# A nanobody against maleylpyruvate isomerase

The target, maleylpyruvate isomerase from Nocardioides: MDRPSGDIEACRDAHARMTVLITGADDSVVRRPSLLPDWTVGHVLTHLARNADAMCKRVEGAMRGEVVEQYAGGAAGRAAEIEAGAARDARQIVDDAVQRAARVDDLFAGLSDECWTRPVKTVRGGEHPAALLPYRRWREVEIHLVDLGMGITSSDWPPELVDRMLPSLVAGLPDRADSRELVAWLLGRGSPPHLQPWA

The starting nanobody, 121 residues long: QVQLVESGGGLVQAGGSLRLSCAASGFTFDIYGDRWYRQAPGKEREWVAAILNSGNPAYYADSVKGRFTISRDNAKNTVYLQMNSLKPEDTAVYYCNVIVLLPDRRIVEYWGQGTQVTVSA

Here is the predicted structure of the unmutated complex.
């Protein structure tokens, strides 16, 4: 598998967008509700920082030829870290998100070509090549930029991201909606079906 | 010496337009992005618009979407805020803000001194 240079650059650009939106945010900003239920802006930013940590650990594992778990403490451990991190003051939350994103970019830039084929684990225990990590981080950042509720919406997503995500989302539709409603909608004979959550 | 020079503010009637400019000079490192903020009397400073250095994608606060346009002229190292369909609630001091990423990964903000925009009913 070749070096994922396009995904690396797209990820860097998404990190720049995040940084421009959040630099200088104060406590009143980080305490605002996000678009996600029960999460503030500070929760979303803390999640992005912890996701960056997990990216770094898996890249470093691939450098050593080791398969590292995405979140060693599991879902409960991740939730506890996010809750604790969201309680910090704005400077700590923002610096953490920005600095961790920059570290991800450095590690992706420095990973040798042979390491990109090595397996890494997902949160559910599945595996994929390290070469997918830049795409997955890029996607994570772009989705959560909307969740911040700070003026970015789905209409601002890069066309390349939408093109990349859409085929797999379509392939997954039968698992997320009633099949008859899906077929009726796709034929133009019905309303869009109610979807079970994507993630 | 880094300088941000804002211009284009003034008094305008509701429904009118203004174009703000922010000329940047003295930067020795890559500009990450440019932002406009505003502060109305008795209110906190609020973000208005942002534009990234790469590819010029632009983002707006909900209160100004469709009315304001941020743009950048890289040859002049100048960022603009075109403000159309102005409302009295747009009355504020408008500030230019520039974000720079230093070689040691520190983020540094620079602020202009502000330009007054007053929209009369």
């Amino acid at each position: 598998m070749d070096r994922p240079s396009g995904d690396i650059e797209a990820c860097r650009d998404a990190h720049a967008r995040m940084t421009v939106l959040i630099t200088g945010a104060d406590d009143s900003v980080v305490r605002r509700p996000s678009l996600l239920p029960d999460w503030t802006v500070g929760h979303v930013l803390t999640h992005l920082a912890r996701n960056a940590d997990a990216m770094c650990k898996r890249v470093e594992g691939a450098m050593r030829g080791e398969v590292v778990e995405q979140y060693a403490g599991g879902a409960a451990g991740r939730a506890a870290e996010i809750e604790a991190g969201a309680a910090r003051d704005a400077r700590q939350i923002v610096d953490d998100a920005v600095q961790r994103a920059a570290r991800v970019d450095d590690l992706f830039a420095g990973l040798s070509d042979e390491c990109w084929t090595r397996p890494v684990k997902t949160v559910r225990g599945g595996e994929h090549p390290a070469a997918l990590l830049p795409y997955r981080r890029w996607r994570e950042v772009e989705i959560h930029l909307v969740d911040l509720g700070m003026g970015i919406t789905s209409s601002d997503w890069p066309p390349e991201l939408v093109d990349r995500m859409l085929p797999s989302l379509v392939a997954g539709l039968p698992d997320r909606a009633d099949s008859r409603e899906l077929v009726a909608w796709l034929l133009g004979r019905g309303s869009p079906p109610h979807l079970q959550p994507w993630a | 010496q880094v300088q941000l020079v804002e211009s284009g503010g003034g008094l305008v009637q509701a429904g009118g337009s203004l174009r703000l400019s922010c000329a940047a000079s003295g930067f020795t490192f890559d500009i990450y992005g440019d932002r406009w903020y505003r502060q109305a009397p008795g209110k906190e400073r609020e973000w208005v618009a942002a534009i990234l250095n790469s590819g010029n994608p632009a983002y707006y606060a909900d209160s100004v979407k469709g009315r304001f346009t941020i743009s950048r002229d890289n040859a002049k190292n100048t960022v603009y805020l075109q403000m159309n369909s102005l409302k009295p609630e747009d009355t504020a001091v408008y500030y230019c803000n520039v974000i720079v990423l230093l070689p040691d990964r520190r983020i540094v903000e620079y602020w202009g001194q502000g330009t007054q925009v007053t929209v009369s009913a």

Residues were numbered sequentially along each chain, without an antibody numbering scheme. The site was mostly helical, with a largely nonpolar patch formed by target A16, T19, V20 and T23, flanked by charged R17, D106 and D156. The nanobody met it with Y32 and R35 of CDR1, L52 and Y59 of CDR2, and I99, R105, I107 and E109 of CDR3.

All structures and binding outcomes were computed, and none was checked by experiment. Each step modified the current lead, the best design so far, and was compared with it.

## Step 1: Y32→N, L52→E, I107→Y

Predicted affinity decreased sharply. Binder Y32 had packed against target A16 and T19, L52 against A16, R17 and V20, and I107 against T19 and V98. The variant could not be placed reliably. Burying glutamate against nonpolar side chains may have been costly, but the substitutions were not tested separately.

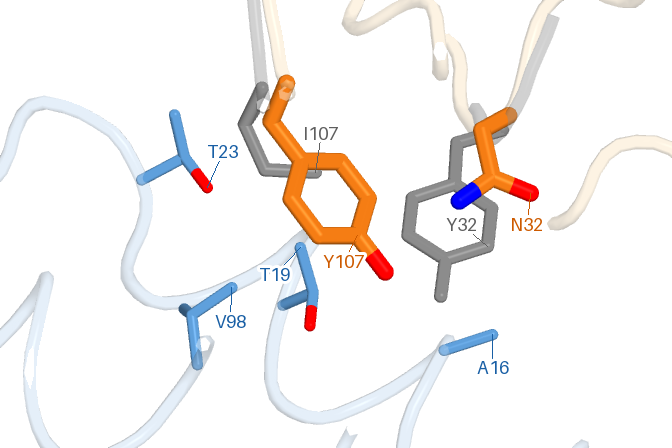
I107→Y and Y32→N overlaid on the lead's pose near target A16, T19 and V98, with old side chains gray, new ones orange and target residues blue. In every panel, a dashed line is a polar contact in that particular model; some don't hold up in repeat predictions, and the text doesn't count them.

## Step 2: R35→I

This single substitution caused a large decrease in predicted affinity. Binder R35 had packed on target V20 and T23 and hydrogen-bonded to their backbone. Isoleucine has neither the reach nor the donor groups for this, which probably explains why no dependable pose remained.

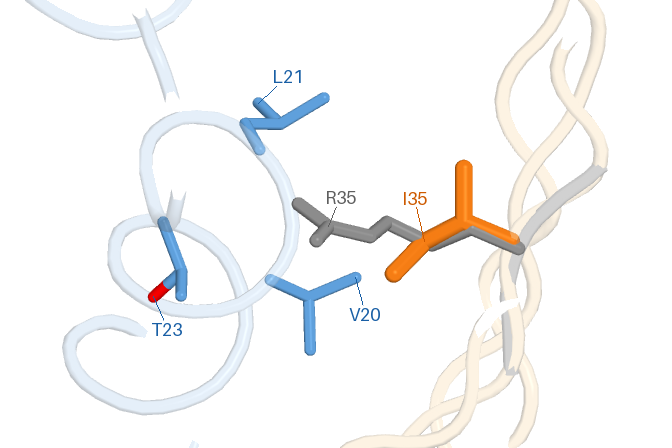
R35→I overlaid on the lead's pose, with target V20, L21 and T23.

## Step 3: L52→D, S54→F, A58→Y

With these CDR2 substitutions, predicted affinity fell steeply. Binder S54 and A58 had made no steady contacts, whereas L52 had lain against target A16 and V20. A carboxylate there was again a plausible liability, although the new aromatic rings could also have unsettled the binding mode.

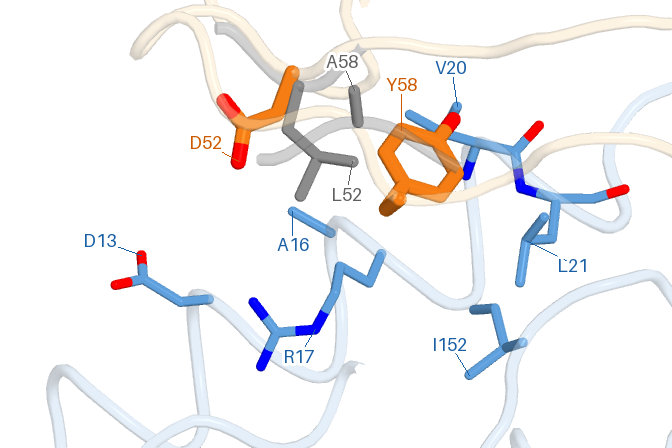
L52→D and A58→Y overlaid on the lead's pose, near target A16, R17, V20 and I152.

## Step 4: A50→G, L52→Y, S54→V

Predicted affinity dropped far below that of the lead. Binder A50 had only grazed target V20, beside the firmer packing of L52. Tyrosine may have been too large for the leucine's space, but with the pose uncertain and CDR2 altered in several places, the cause stayed open.

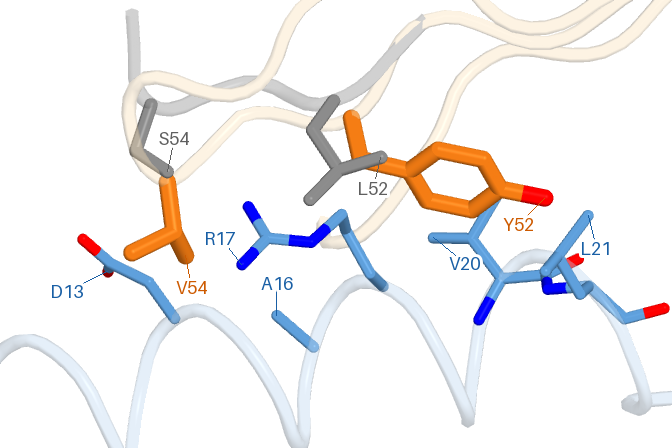
L52→Y and S54→V overlaid on the lead's pose, near target D13, A16, R17 and V20.

## Step 5: S54→P

Proline decreased predicted affinity. Binder S54 had no persistent partner, so lost contacts did not explain the result or the uncertain pose. Proline removes the hydroxyl and restricts the backbone, and either change could have affected CDR2.

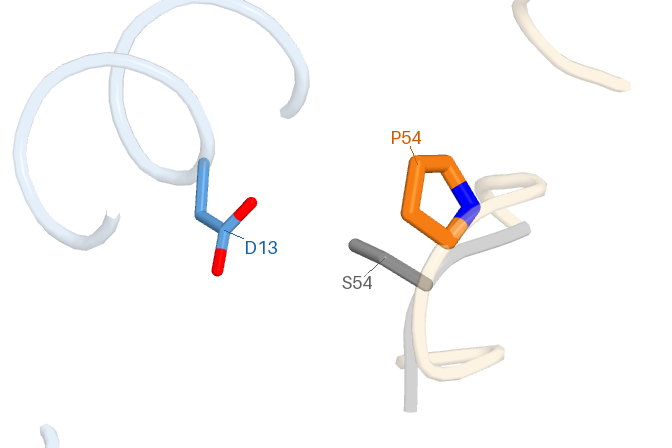
S54→P, with target D13.

## Step 6: L52→I, S54→L, R105→I

The combination lowered predicted affinity. Binder R105 had packed on target A102 and formed a salt bridge with target D106, which isoleucine could not reproduce. L52→I preserved nonpolar character, while S54→L removed a hydroxyl. No clear pose emerged to distinguish their effects.

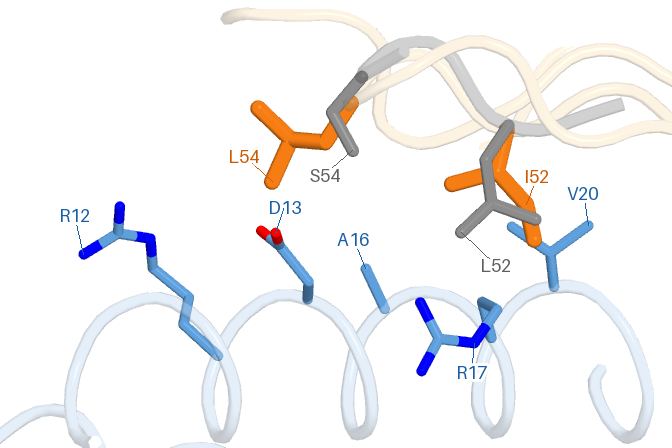
L52→I and S54→L, with target D13, A16, R17 and V20.

## Step 7: Y32→F, R105→K, I107→D

A large decrease in predicted affinity followed, and the binding mode was unresolved. The substitutions at binder positions 32 and 105 retained the ring and the charge, respectively. I107→D was more drastic, putting an acid where isoleucine had covered target T19 and V98, and was the likeliest suspect on chemical grounds.

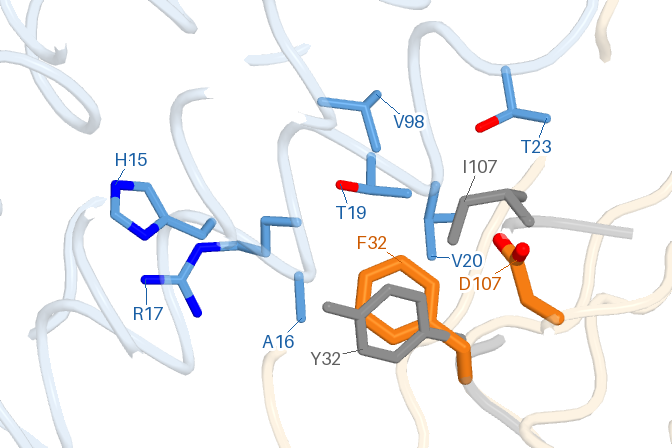
I107→D and Y32→F overlaid on the lead's pose, near target A16, T19 and V98.

## Step 8: Y32→Q, L52→I, G55→S

Predicted affinity increased, and the variant became the current lead. Binder I52 kept leucine's packing on target A16, R17 and V20, while Q32 touched A16 and T19 more lightly than tyrosine had. S55 brushed target D13, and the unchanged S54 gained a hydrogen bond to it. Binder R105 also gained packing on target Q99 and R103.

Better engagement of D13 may have helped, though no single substitution could be credited. Since L52→I also appeared in step 6, its outcome evidently depended on the accompanying changes.

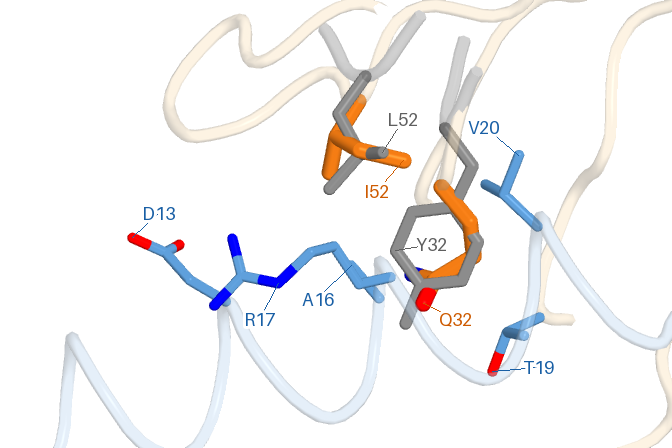
L52→I and Y32→Q, with target A16, R17, T19 and V20.

## Step 9: G33→I

Predicted affinity decreased greatly. Binder G33 had been in marginal contact with target V20, and the variant had no credible pose. Glycine probably left room for the helix to approach, or allowed a CDR1 conformation that isoleucine disfavored.

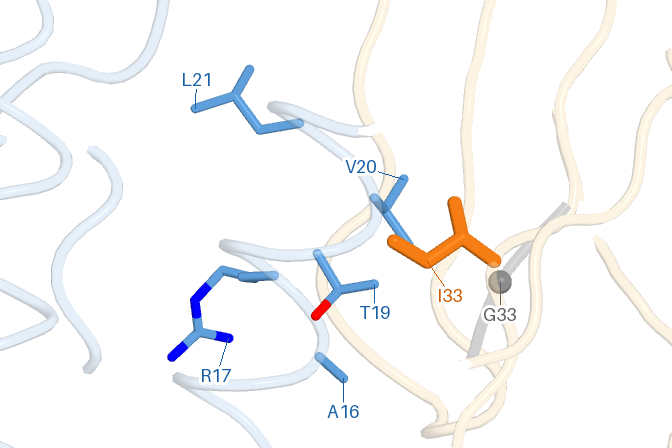
G33→I overlaid on the lead's pose, near target A16, T19 and V20.

## Step 10: D30→V, G33→W, R35→K

Together these cut predicted affinity severely and left the pose undefined. Binder D30 had only skimmed target R12. Tryptophan added bulk at position 33, facing target V20, and lysine lacked the guanidinium with which R35 had bonded to the backbone of V20 and T23. Either could have been sufficient.

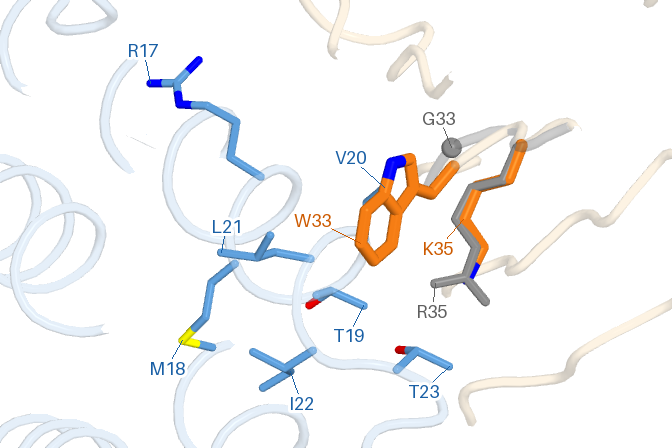
G33→W and R35→K overlaid on the lead's pose, near target T19, V20 and T23.

## Step 11: P57→R, R105→G, R106→L

Predicted affinity increased substantially, and all three substitutions were carried forward. Binder P57 had grazed target R17, whereas R57 packed on target P158, despite lying near the like-charged R17. G105 gave up the salt bridge to target D106 but escaped a close approach to target R103. Binder L106 lost the arginine's faint contact with target Q99, and Q32 settled against target A16.

New packing and reduced repulsion were both plausible contributors. The salt bridge, in this context, was dispensable.

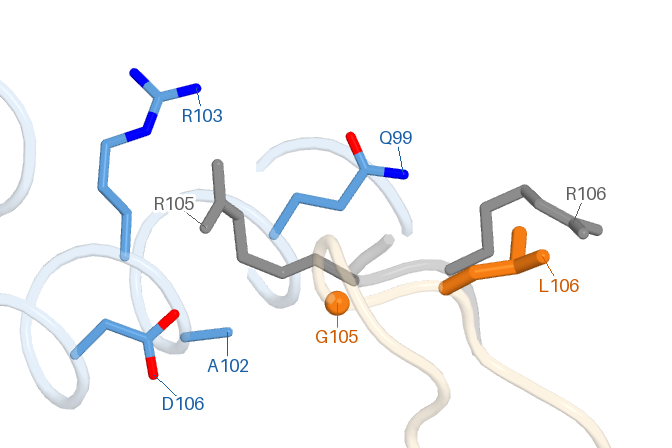
R105→G and R106→L, with target Q99, A102, R103 and D106.

## Step 12: R57→K, I99→F, I107→T

The result was a steep decrease in predicted affinity. Binder R57 had rested on target P158, I99 on V20 and T23, and I107 on T23 and V98. A bulkier ring and a smaller, polar threonine may have spoiled the CDR3 fit, but no trustworthy pose was available to show this.

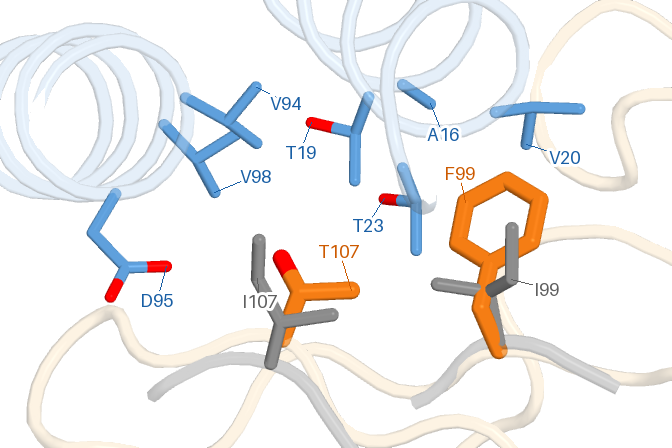
I99→F and I107→T overlaid on the lead's pose, near target V20, T23 and V98.

## Step 13: D104→G

Predicted affinity rose, making this the current lead. Binder position 104 made only glancing contact with target Q99 before and after, so its contacts did not explain the gain. Glycine may have eased a turn in CDR3.

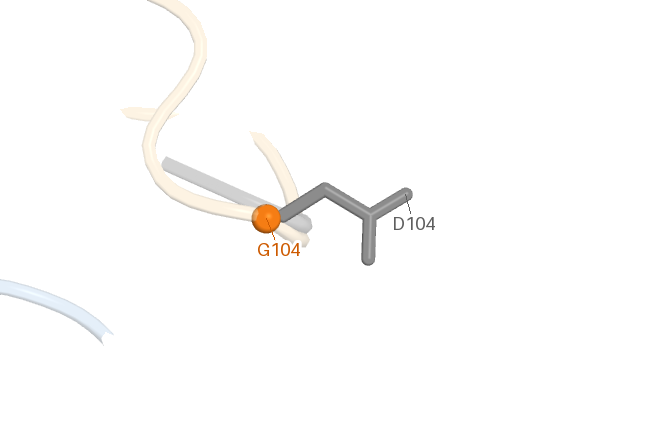
D104→G, with no target residue close enough to be drawn.

## Step 14: R57→I, I99→F, G105→N

Predicted affinity fell markedly, and the pose became unreliable. In the lead, binder R57 hydrogen-bonded to the backbone of target D156, which an isoleucine side chain could not do. Phenylalanine again replaced I99 against target V20 and T23, and asparagine added bulk near target V98, Q99 and A102. Their individual effects were unknown.

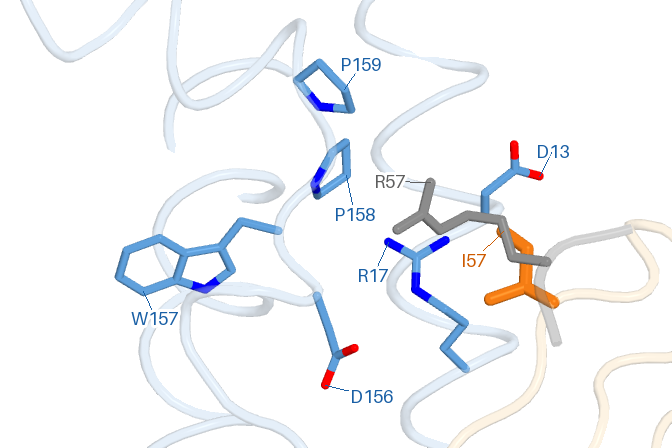
R57→I, with target R17, D156 and P158.

## Step 15: G33→K, S55→P, E109→D

These substitutions brought a large decrease in predicted affinity, with no settled binding mode. Lysine put another large side chain at binder position 33. Proline removed the hydroxyl through which S55 had come to bond with target D13, and aspartate shortened a side chain that had packed on target T23. Each could have contributed.

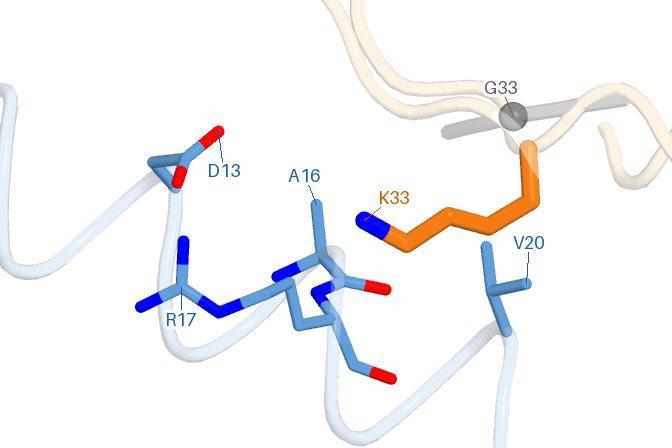
G33→K overlaid on the lead's pose, near target A16, R17 and V20.

## The final design

The best design was the lead from step 13: QVQLVESGGGLVQAGGSLRLSCAASGFTFDIQGDRWYRQAPGKEREWVAAIINSSNRAYYADSVKGRFTISRDNAKNTVYLQMNSLKPEDTAVYYCNVIVLLPGGLIVEYWGQGTQVTVSA

It carried Y32→Q, L52→I, G55→S, P57→R, D104→G, R105→G and R106→L. Its modelled interface was confident, and its predicted affinity was far above that of the starting nanobody.

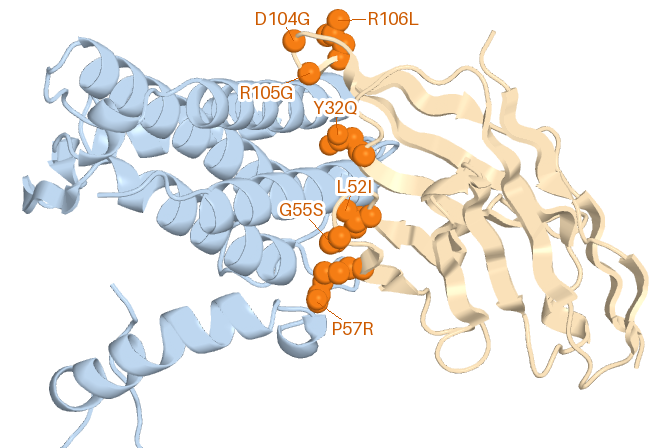
The final complex, with the target pale blue, the binder pale orange and side chains differing from the start as orange spheres.

## What the target wanted from a binder

The predictions favored aliphatic side chains over target A16, V20, T23 and V98, supplied by binder I52, I99, L101 and I107, with Q32 and E109 packing alongside. The clearest single-substitution evidence supported keeping R35, which bonded to the target backbone, and G33, which carried no side chain.

Around this core, they favored polar partners: binder S54 and S55 for target D13, Y59 for target R17, and R57 for the backbone of target D156 and packing on P158. Glycine was favored at binder position 104, and at 105 as part of a combination.

The predictions argued against bulk at binder position 33, isoleucine at 35 and proline at 54. Other replacements of S54, acids or aromatic rings at 52 and 107, and phenylalanine at 99 also accompanied decreases in predicted affinity, though only alongside other substitutions, so those warnings were less certain.